Designing an antibody against a bacterial ABM domain

The surface this antibody covers is mostly helical, with a short stretch of strand alongside, and mixes nonpolar patches with positively charged arginines. It belongs to a bacterial ABM domain-containing protein, and the binder is an Fv, a pair of heavy and light variable domains. Every structure and binding outcome here is a prediction, with no affinity measurement behind it.

Target sequence: MILVTGSAIARQDSIDEVRRLSLEHVQRSRAEPGCISHAVHVDCENPLKFVFIEQWADRAALLAHFAVPASRGFARALQALVSEPTTLEVYDAARMTGL

Starting antibody: VH: QVQLQESGAELVRPGASVKLSCKASGYTFTDYEMNWVKQRPGQGLEWIGNIVDIYGVTNYNQKFKDKATLTVDKSSNTAYIQLSSPTSEDSAVYYCTRYIGKYTYWGQGTTLTVSA VL: DIQLTQSPALMSASPGEKVTMTCSASSSVVSVYWYQQKPRSSPKPWIYLTSNLDSGVPARFSGSGSGTSYSLTISSMEAEDAATYYCQQSFFLPLTFGGGTKLELK

Predicted starting complex, target first:
Amino acid sequence: MILVTGSAIARQDSIDEVRRLSLEHVQRSRAEPGCISHAVHVDCENPLKFVFIEQWADRAALLAHFAVPASRGFARALQALVSEPTTLEVYDAARMTGL
Amino acid sequence: QVQLQESGAELVRPGASVKLSCKASGYTFTDYEMNWVKQRPGQGLEWIGNIVDIYGVTNYNQKFKDKATLTVDKSSNTAYIQLSSPTSEDSAVYYCTRYIGKYTYWGQGTTLTVSA
Amino acid sequence: DIQLTQSPALMSASPGEKVTMTCSASSSVVSVYWYQQKPRSSPKPWIYLTSNLDSGVPARFSGSGSGTSYSLTISSMEAEDAATYYCQQSFFLPLTFGGGTKLELK
Repeated sequence: MILVTGSAIARQDSIDEVRRLSLEHVQRSRAEPGCISHAVHVDCENPLKFVFIEQWADRAALLAHFAVPASRGFARALQALVSEPTTLEVYDAARMTGL
Repeated sequence: QVQLQESGAELVRPGASVKLSCKASGYTFTDYEMNWVKQRPGQGLEWIGNIVDIYGVTNYNQKFKDKATLTVDKSSNTAYIQLSSPTSEDSAVYYCTRYIGKYTYWGQGTTLTVSA
Repeated sequence: DIQLTQSPALMSASPGEKVTMTCSASSSVVSVYWYQQKPRSSPKPWIYLTSNLDSGVPARFSGSGSGTSYSLTISSMEAEDAATYYCQQSFFLPLTFGGGTKLELK
């Protein structure tokens, strides 16, 4: 299972557009083959900070997601709306049991 | 079949604005991004910028922000790059390129020569 | 900006030799693309998404890597493989290319 975390810090004047594009992106992505979950959140301590949390079945599913034209377009559009570079971290992860 | 047809070679004098074109066929122009790439003689490749039609967004490499203006004409499936105040450093081959799904497609290139 | 450093800048190989060239990123990228360019020609798409051969690319070519380290390998050099090879990352803006590896026939 692949875990992805990402963040975007909107400019003050772009908050609504970042929210709109992010919601469209995550909702579209949930229908993709191998998407386990894809959600966007606002940081309670920084209302400009959007946090993406994603789970993908395998590396092939994640790479296919990055090739989707609308997903590429979202990543491009987001860069014009943030006050600093976006982040993306990818983990090979497994659910722990017995804790 | 995806095709990107670029305009013919240009010879311009310094300071004379020039506009190069890239006509696209074989796909839905508005669903994808169109990129422009510069290659000076004997040099590597530099990304100039792109237009992402689905979101109406234009992105520029900071190096080219004040040099290049990217536009599209959706009715003719044609992308344009306009170069302001050309100098000899703008003499290069200019490529249009795009990603369609997992594949990359390139035009044949347009040679721009800025006379000294 | 993510800098891509290709190594070596210039190399030679005899027919039948194994060739390996590298592309190193200044920070983690999702994947890289590879292009082959011959003189007086546009760059040709060669390898997409790190390891997938583009249409018409001979099976002697392969790509691998992840994170900041990527490579292109030719299992057995042929004369037609002499060209300049560029890597590119296309996920983070600005899109960036490596400086190229010029491969010559020895």

Heavy-chain residues carry the prefix H:, light-chain residues carry L:, and target residues have no prefix. Numbering runs sequentially along each chain.

In the starting model, the heavy chain lies along the target from Pro69 to Ala77, while the light chain reaches Phe66, Arg76, Gln79 and Leu88. Each step is made on the current lead, the best design so far, and is compared with it.

1. What does H:V57S do in CDR-H2? It is predicted to weaken binding greatly. H:Val57 rests against Ala77, and with serine the model finds no reliable placement for the antibody. Serine is smaller and polar, so it probably makes a poor partner for the alanine's methyl group. The starting design remains the current lead.

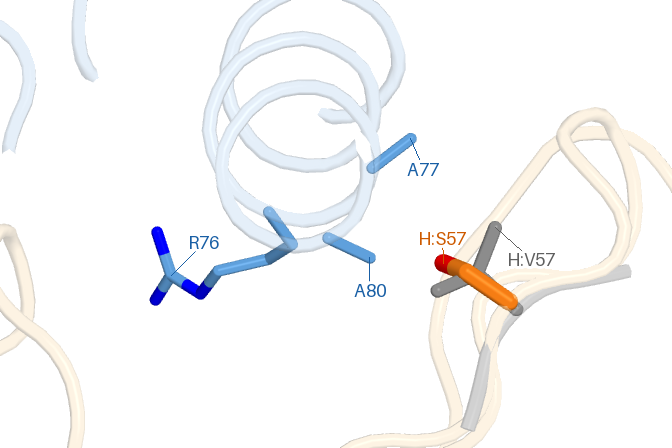
H:V57S beside Arg76, Ala77 and Ala80, with the old side chain gray, the new one orange and target residues blue. Dashes in these pictures mark polar contacts in a single prediction; the text goes by what most predictions agree on, which may be fewer bonds.

2. How does the design respond to H:G101E in CDR-H3? This replacement is expected to enhance affinity. The glycine only grazes Ala67 and Pro69, and the glutamate only grazes Pro69. Elsewhere, H:Tyr99 gains a hydrogen bond to the Ala67 backbone and L:Phe91 meets Ala75, while H:Tyr55 loses its hydrogen bond to Arg28 and L:Leu93 stops packing against Arg76. Any benefit seems indirect, perhaps through the shape of the loop. This variant becomes the current lead.

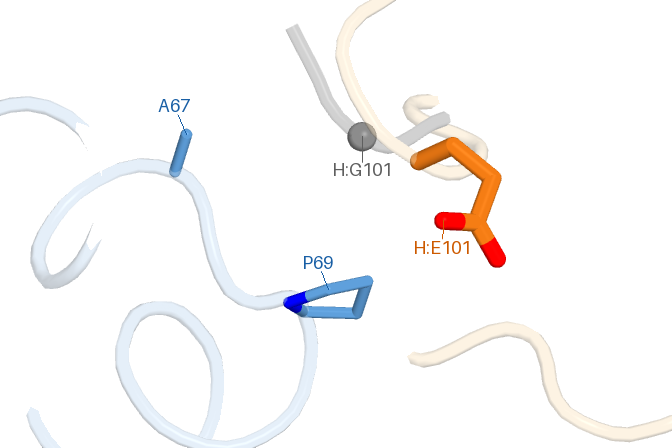
H:G101E with Ala67 and Pro69.

3. What follows from H:E33Q in CDR-H1? A large loss of affinity is predicted. H:Glu33 forms salt bridges with Arg72 and Arg76, whereas the glutamine variant yields no trustworthy complex. Glutamine keeps nearly the same shape and can still form hydrogen bonds, which points to the negative charge as the feature these arginines need. The glutamate stays.

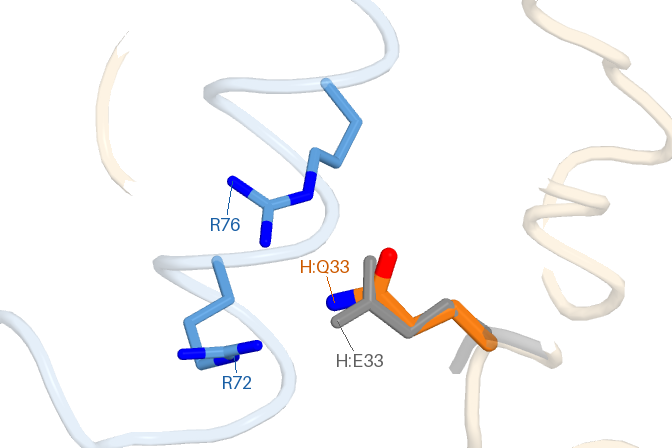
H:E33Q laid onto the earlier design's pose, with Arg72 and Arg76.

4. What is the effect of L:L93E in CDR-L3? It is expected to hurt binding. L:Leu93 packs against Gln79 and makes a backbone hydrogen bond with it. Glutamate lies against Arg76 and Gln79 but loses that bond and forms no salt bridge. L:Ser90 also loses a hydrogen bond to Arg76, and L:Phe91 leaves Ala75. A charge near an arginine apparently does not make up for a disturbed loop, and leucine is retained.

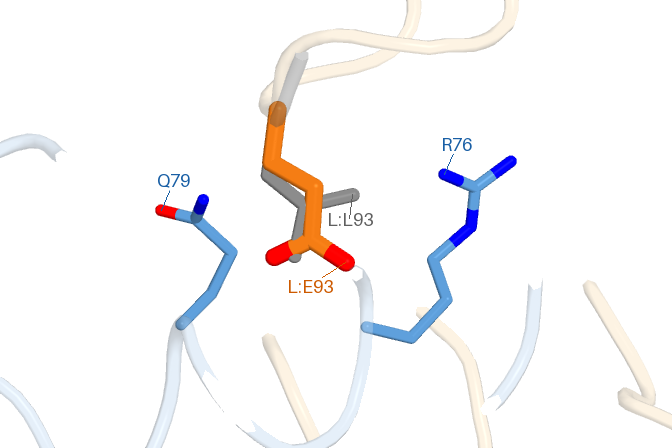
L:L93E with Arg76 and Gln79.

5. How does L:V30Y in CDR-L1 fare? Predicted binding is about the same. Valine touches Phe66, and the larger tyrosine extends that contact to Leu88 and Val90 on the strand. L:Leu49 picks up Ala67 and L:Leu93 regains Arg76, but L:Phe91 loses both its packing on Ala75 and its backbone hydrogen bond to Arg76. The gains and losses may cancel, and the current lead is unchanged.

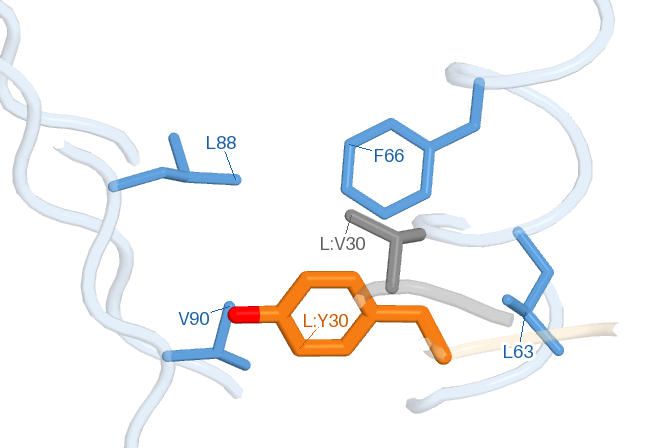
L:V30Y with Leu63, Phe66, Leu88 and Val90.

6. What happens with H:Y32F in CDR-H1? Affinity is expected to hold roughly level. The tyrosine lies against Pro69 and Ala70, while phenylalanine, lacking only the hydroxyl, keeps no consistent contact. H:Glu33 adds packing against Arg76, and L:Phe91 gives up the same contacts as in step 5. The tyrosine's contacts therefore look dispensable, though the replacement is not adopted.

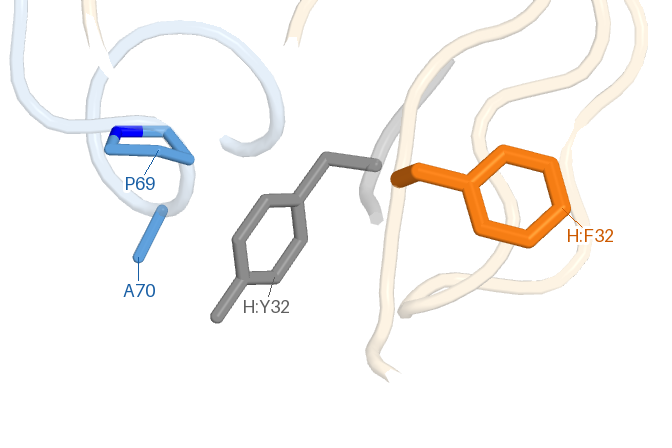
H:Y32F with Pro69 and Ala70.

7. What comes of H:Y55W in CDR-H2? The model predicts much weaker binding. H:Tyr55 sits among Leu21, Gly73, Phe74 and Ala77, where glycine and alanine leave room for a ring to lie close to the helix. With tryptophan, no dependable binding arrangement emerges. Its wider double ring may not fit that space, so tyrosine stays.

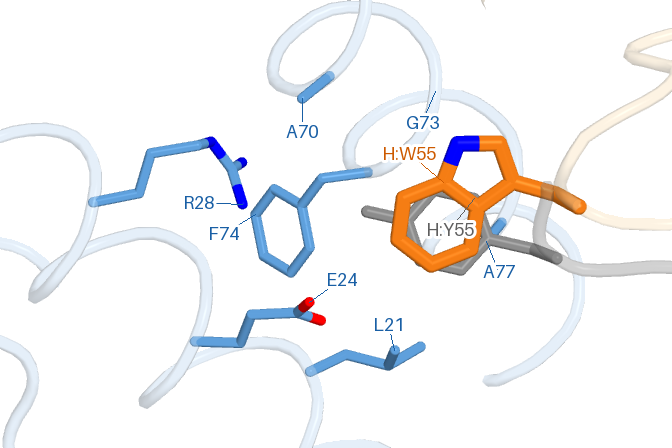
H:Y55W with surrounding residues including Leu21, Gly73, Phe74 and Ala77.

8. How does H:V57E compare with the current lead? It is expected to reduce affinity sharply. Valine's packing against Ala77 gives way to a complex the model cannot settle on, despite Arg76 being nearby. Together with the serine result, this suggests that the spot favors a compact nonpolar side chain over a polar or charged one. Valine is kept.

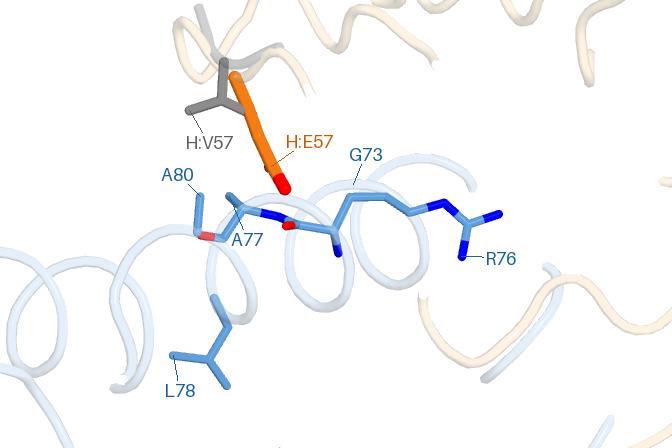
H:V57E laid onto the earlier design's pose, near Arg76, Ala77 and Ala80.

9. What do H:V52I, L:S31M, L:Y33D and L:L93Y do together? The combination is predicted to weaken binding. H:Ile52 keeps valine's contact with Arg76 but loses Gly73. L:Met31 brushes Phe66 where serine brushed Leu63, and L:Asp33 drops tyrosine's faint contact with Arg72. L:Tyr93 packs against Arg76 and Gln79 without leucine's backbone hydrogen bond to Gln79. In addition, L:Ser90 loses hydrogen bonds to both arginines and L:Phe91 leaves Ala75. The thinner polar network could explain the result, but no single replacement can be blamed, and none is kept.

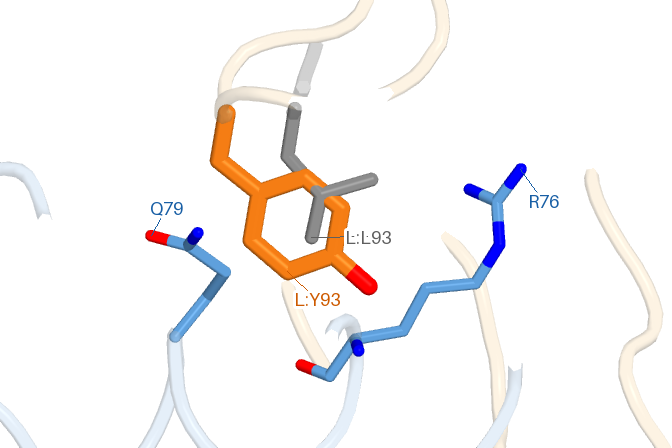
L:L93Y with Arg76 and Gln79.

10. What about H:V52Y, H:V57M, L:L93N and L:L95W as a set? They are expected to hurt binding badly. In the current lead, H:Val52 packs against Gly73 and Arg76, H:Val57 against Ala77 and L:Leu93 against Gln79, while L:Leu95 grazes Arg76. The variant has no convincing docked structure. Larger side chains may crowd the helix and asparagine removes a nonpolar contact, but these effects cannot be separated. The set is dropped.

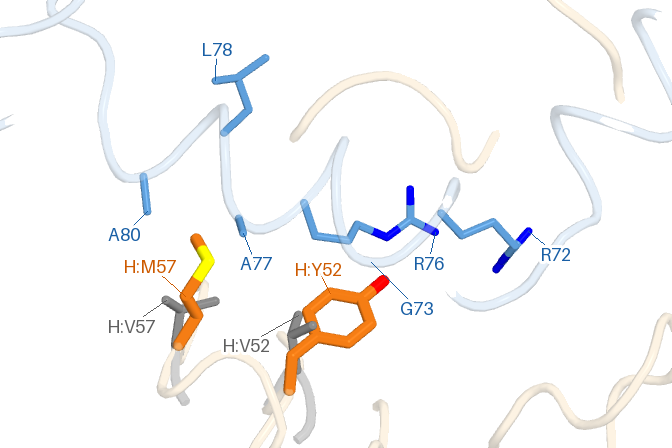
H:V52Y and H:V57M laid onto the earlier design's pose, near Gly73, Arg76, Ala77 and Ala80.

11. What does H:E33W bring? Predicted affinity falls steeply. The glutamate's salt bridges to Arg72 and Arg76 cannot form, and the antibody is no longer placed with confidence. Aromatic rings can stack against arginine, but tryptophan appears no substitute here. Like glutamine, it lacks the negative charge, and it adds bulk as well. H:Glu33 remains.

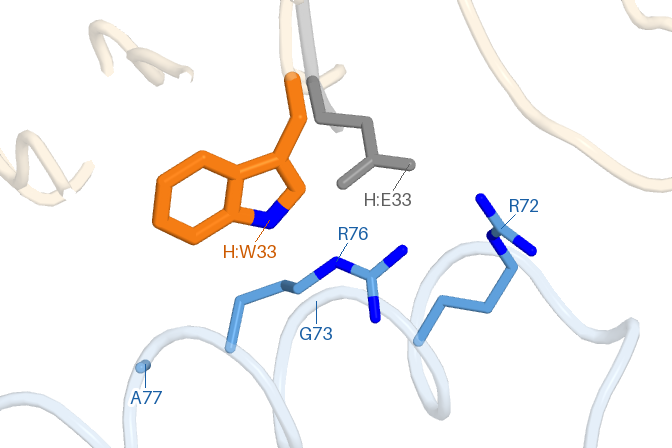
H:E33W laid onto the earlier design's pose, with Arg72, Gly73, Arg76 and Ala77.

12. What is the result of L:L93G? It is expected to reduce affinity severely. Leucine packs against Gln79 and holds it through a backbone hydrogen bond, while the glycine variant gives no reliable complex. Glycine removes the packing surface and may loosen the loop. Glutamate, which kept some packing, cost less in the predictions. Leucine stays.

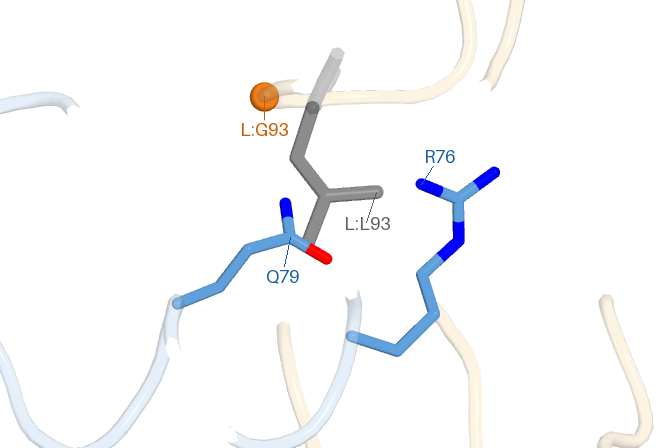
L:L93G with Arg76 and Gln79.

13. How does L:F91I in CDR-L3 turn out? It is predicted to strengthen binding. Phenylalanine contacts Phe66, Ala75 and Leu88 and makes backbone hydrogen bonds to Arg76 and Gln79, whereas isoleucine keeps only Phe66. However, L:Leu49 now packs against Leu63, and both L:Thr50 and the L:Val30 backbone form hydrogen bonds to Arg59. The smaller side chain may let the light chain settle against this part of the helix, a reminder to look beyond the replaced residue. This variant becomes the current lead.

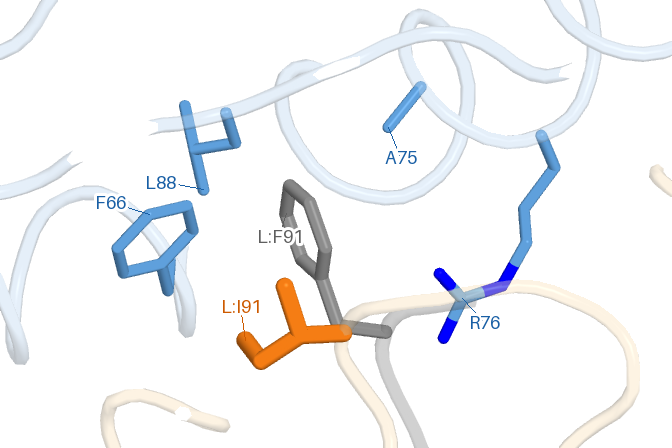
L:F91I with Phe66, Ala75, Arg76 and Leu88.

14. What happens when H:D31V, H:Y32N, L:V30Y and L:S31T are combined? The set is expected to help binding. H:Val31 packs against Ala70, which aspartate only skimmed, and L:Thr31 likewise firms up serine's glancing contact with Leu63. H:Asn32 has no stable contact, and by this point neither does the tyrosine it replaces. L:Tyr30 keeps the backbone hydrogen bond to Arg59, trades Phe66 for Leu88 and Val90, and adds a hydrogen bond to the Leu88 backbone. H:Lys102 also gains Val68, and L:Leu49 gains Ala67. Broader nonpolar packing is a plausible cause, but the credit belongs to the group, as L:V30Y alone made little difference on an earlier lead. All four enter the current lead.

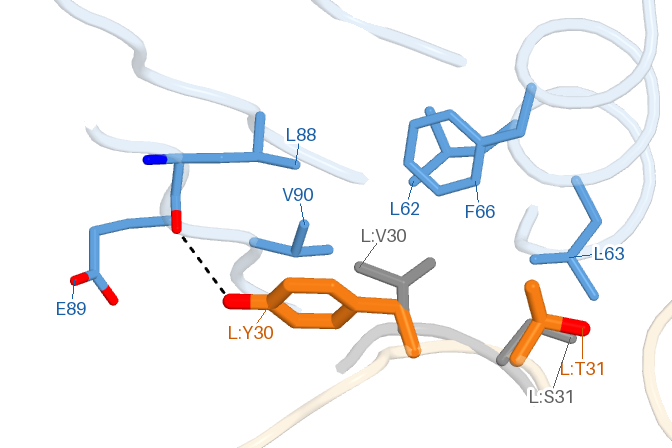
L:V30Y and L:S31T with nearby residues including Leu63, Phe66, Leu88 and Val90.

15. Where do H:E33D, L:L49M, L:I91V and L:L93Y take the design? Together they are predicted to weaken binding greatly. Beforehand, H:Glu33 pairs with Arg72 and Arg76, L:Leu49 covers Leu63 and Ala67, L:Ile91 meets Phe66, and L:Leu93 lies against Arg76 and Gln79. Afterward, the model offers no credible complex. Aspartate keeps the charge but may be too short to reach both arginines, although any of the other replacements could contribute. None is carried forward.

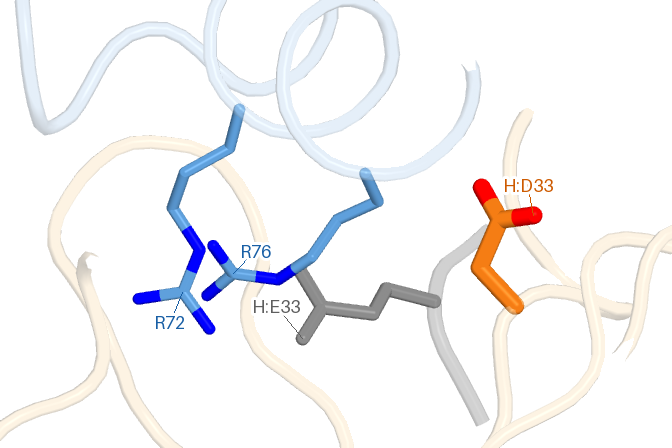
H:E33D laid onto the earlier design's pose, with Arg72 and Arg76.

The best design overall comes from step 14 and carries H:D31V, H:Y32N, H:G101E, L:V30Y, L:S31T and L:F91I. It is predicted to bind far more strongly than the starting antibody, and its interface is modelled with confidence.

Final antibody: VH: QVQLQESGAELVRPGASVKLSCKASGYTFTVNEMNWVKQRPGQGLEWIGNIVDIYGVTNYNQKFKDKATLTVDKSSNTAYIQLSSPTSEDSAVYYCTRYIEKYTYWGQGTTLTVSA VL: DIQLTQSPALMSASPGEKVTMTCSASSSVYTVYWYQQKPRSSPKPWIYLTSNLDSGVPARFSGSGSGTSYSLTISSMEAEDAATYYCQQSIFLPLTFGGGTKLELK

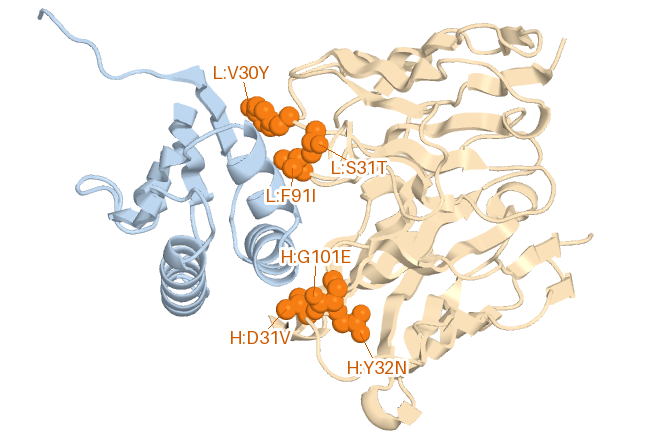
The whole final complex, with the target pale blue, the antibody pale orange and side chains that differ from the start shown as orange spheres.

What does this target want from a binder? At the center, the predictions favor glutamate at H:33 to pair with Arg72 and Arg76, supported by hydrogen bonds from L:Ser90. Along the same helix they favor compact valine at H:57 against Ala77 and Ala80, tyrosine at H:55 over Gly73 and Phe74, and leucine at L:93 against Arg76 and Gln79. H:Val52 also packs here, though it is never varied alone.

Around that core, they favor isoleucine over phenylalanine at L:91 beside Phe66, and glutamate over glycine at H:101, both apparently for indirect reasons. Packing from H:Val31 on Ala70, L:Thr31 on Leu63 and L:Tyr30 on Leu88 and Val90 is favored as a group, while H:32 looks tolerant. The predictions argue against removing the charge at H:33, making H:57 polar, enlarging H:55 to tryptophan, or putting glutamate or glycine at L:93.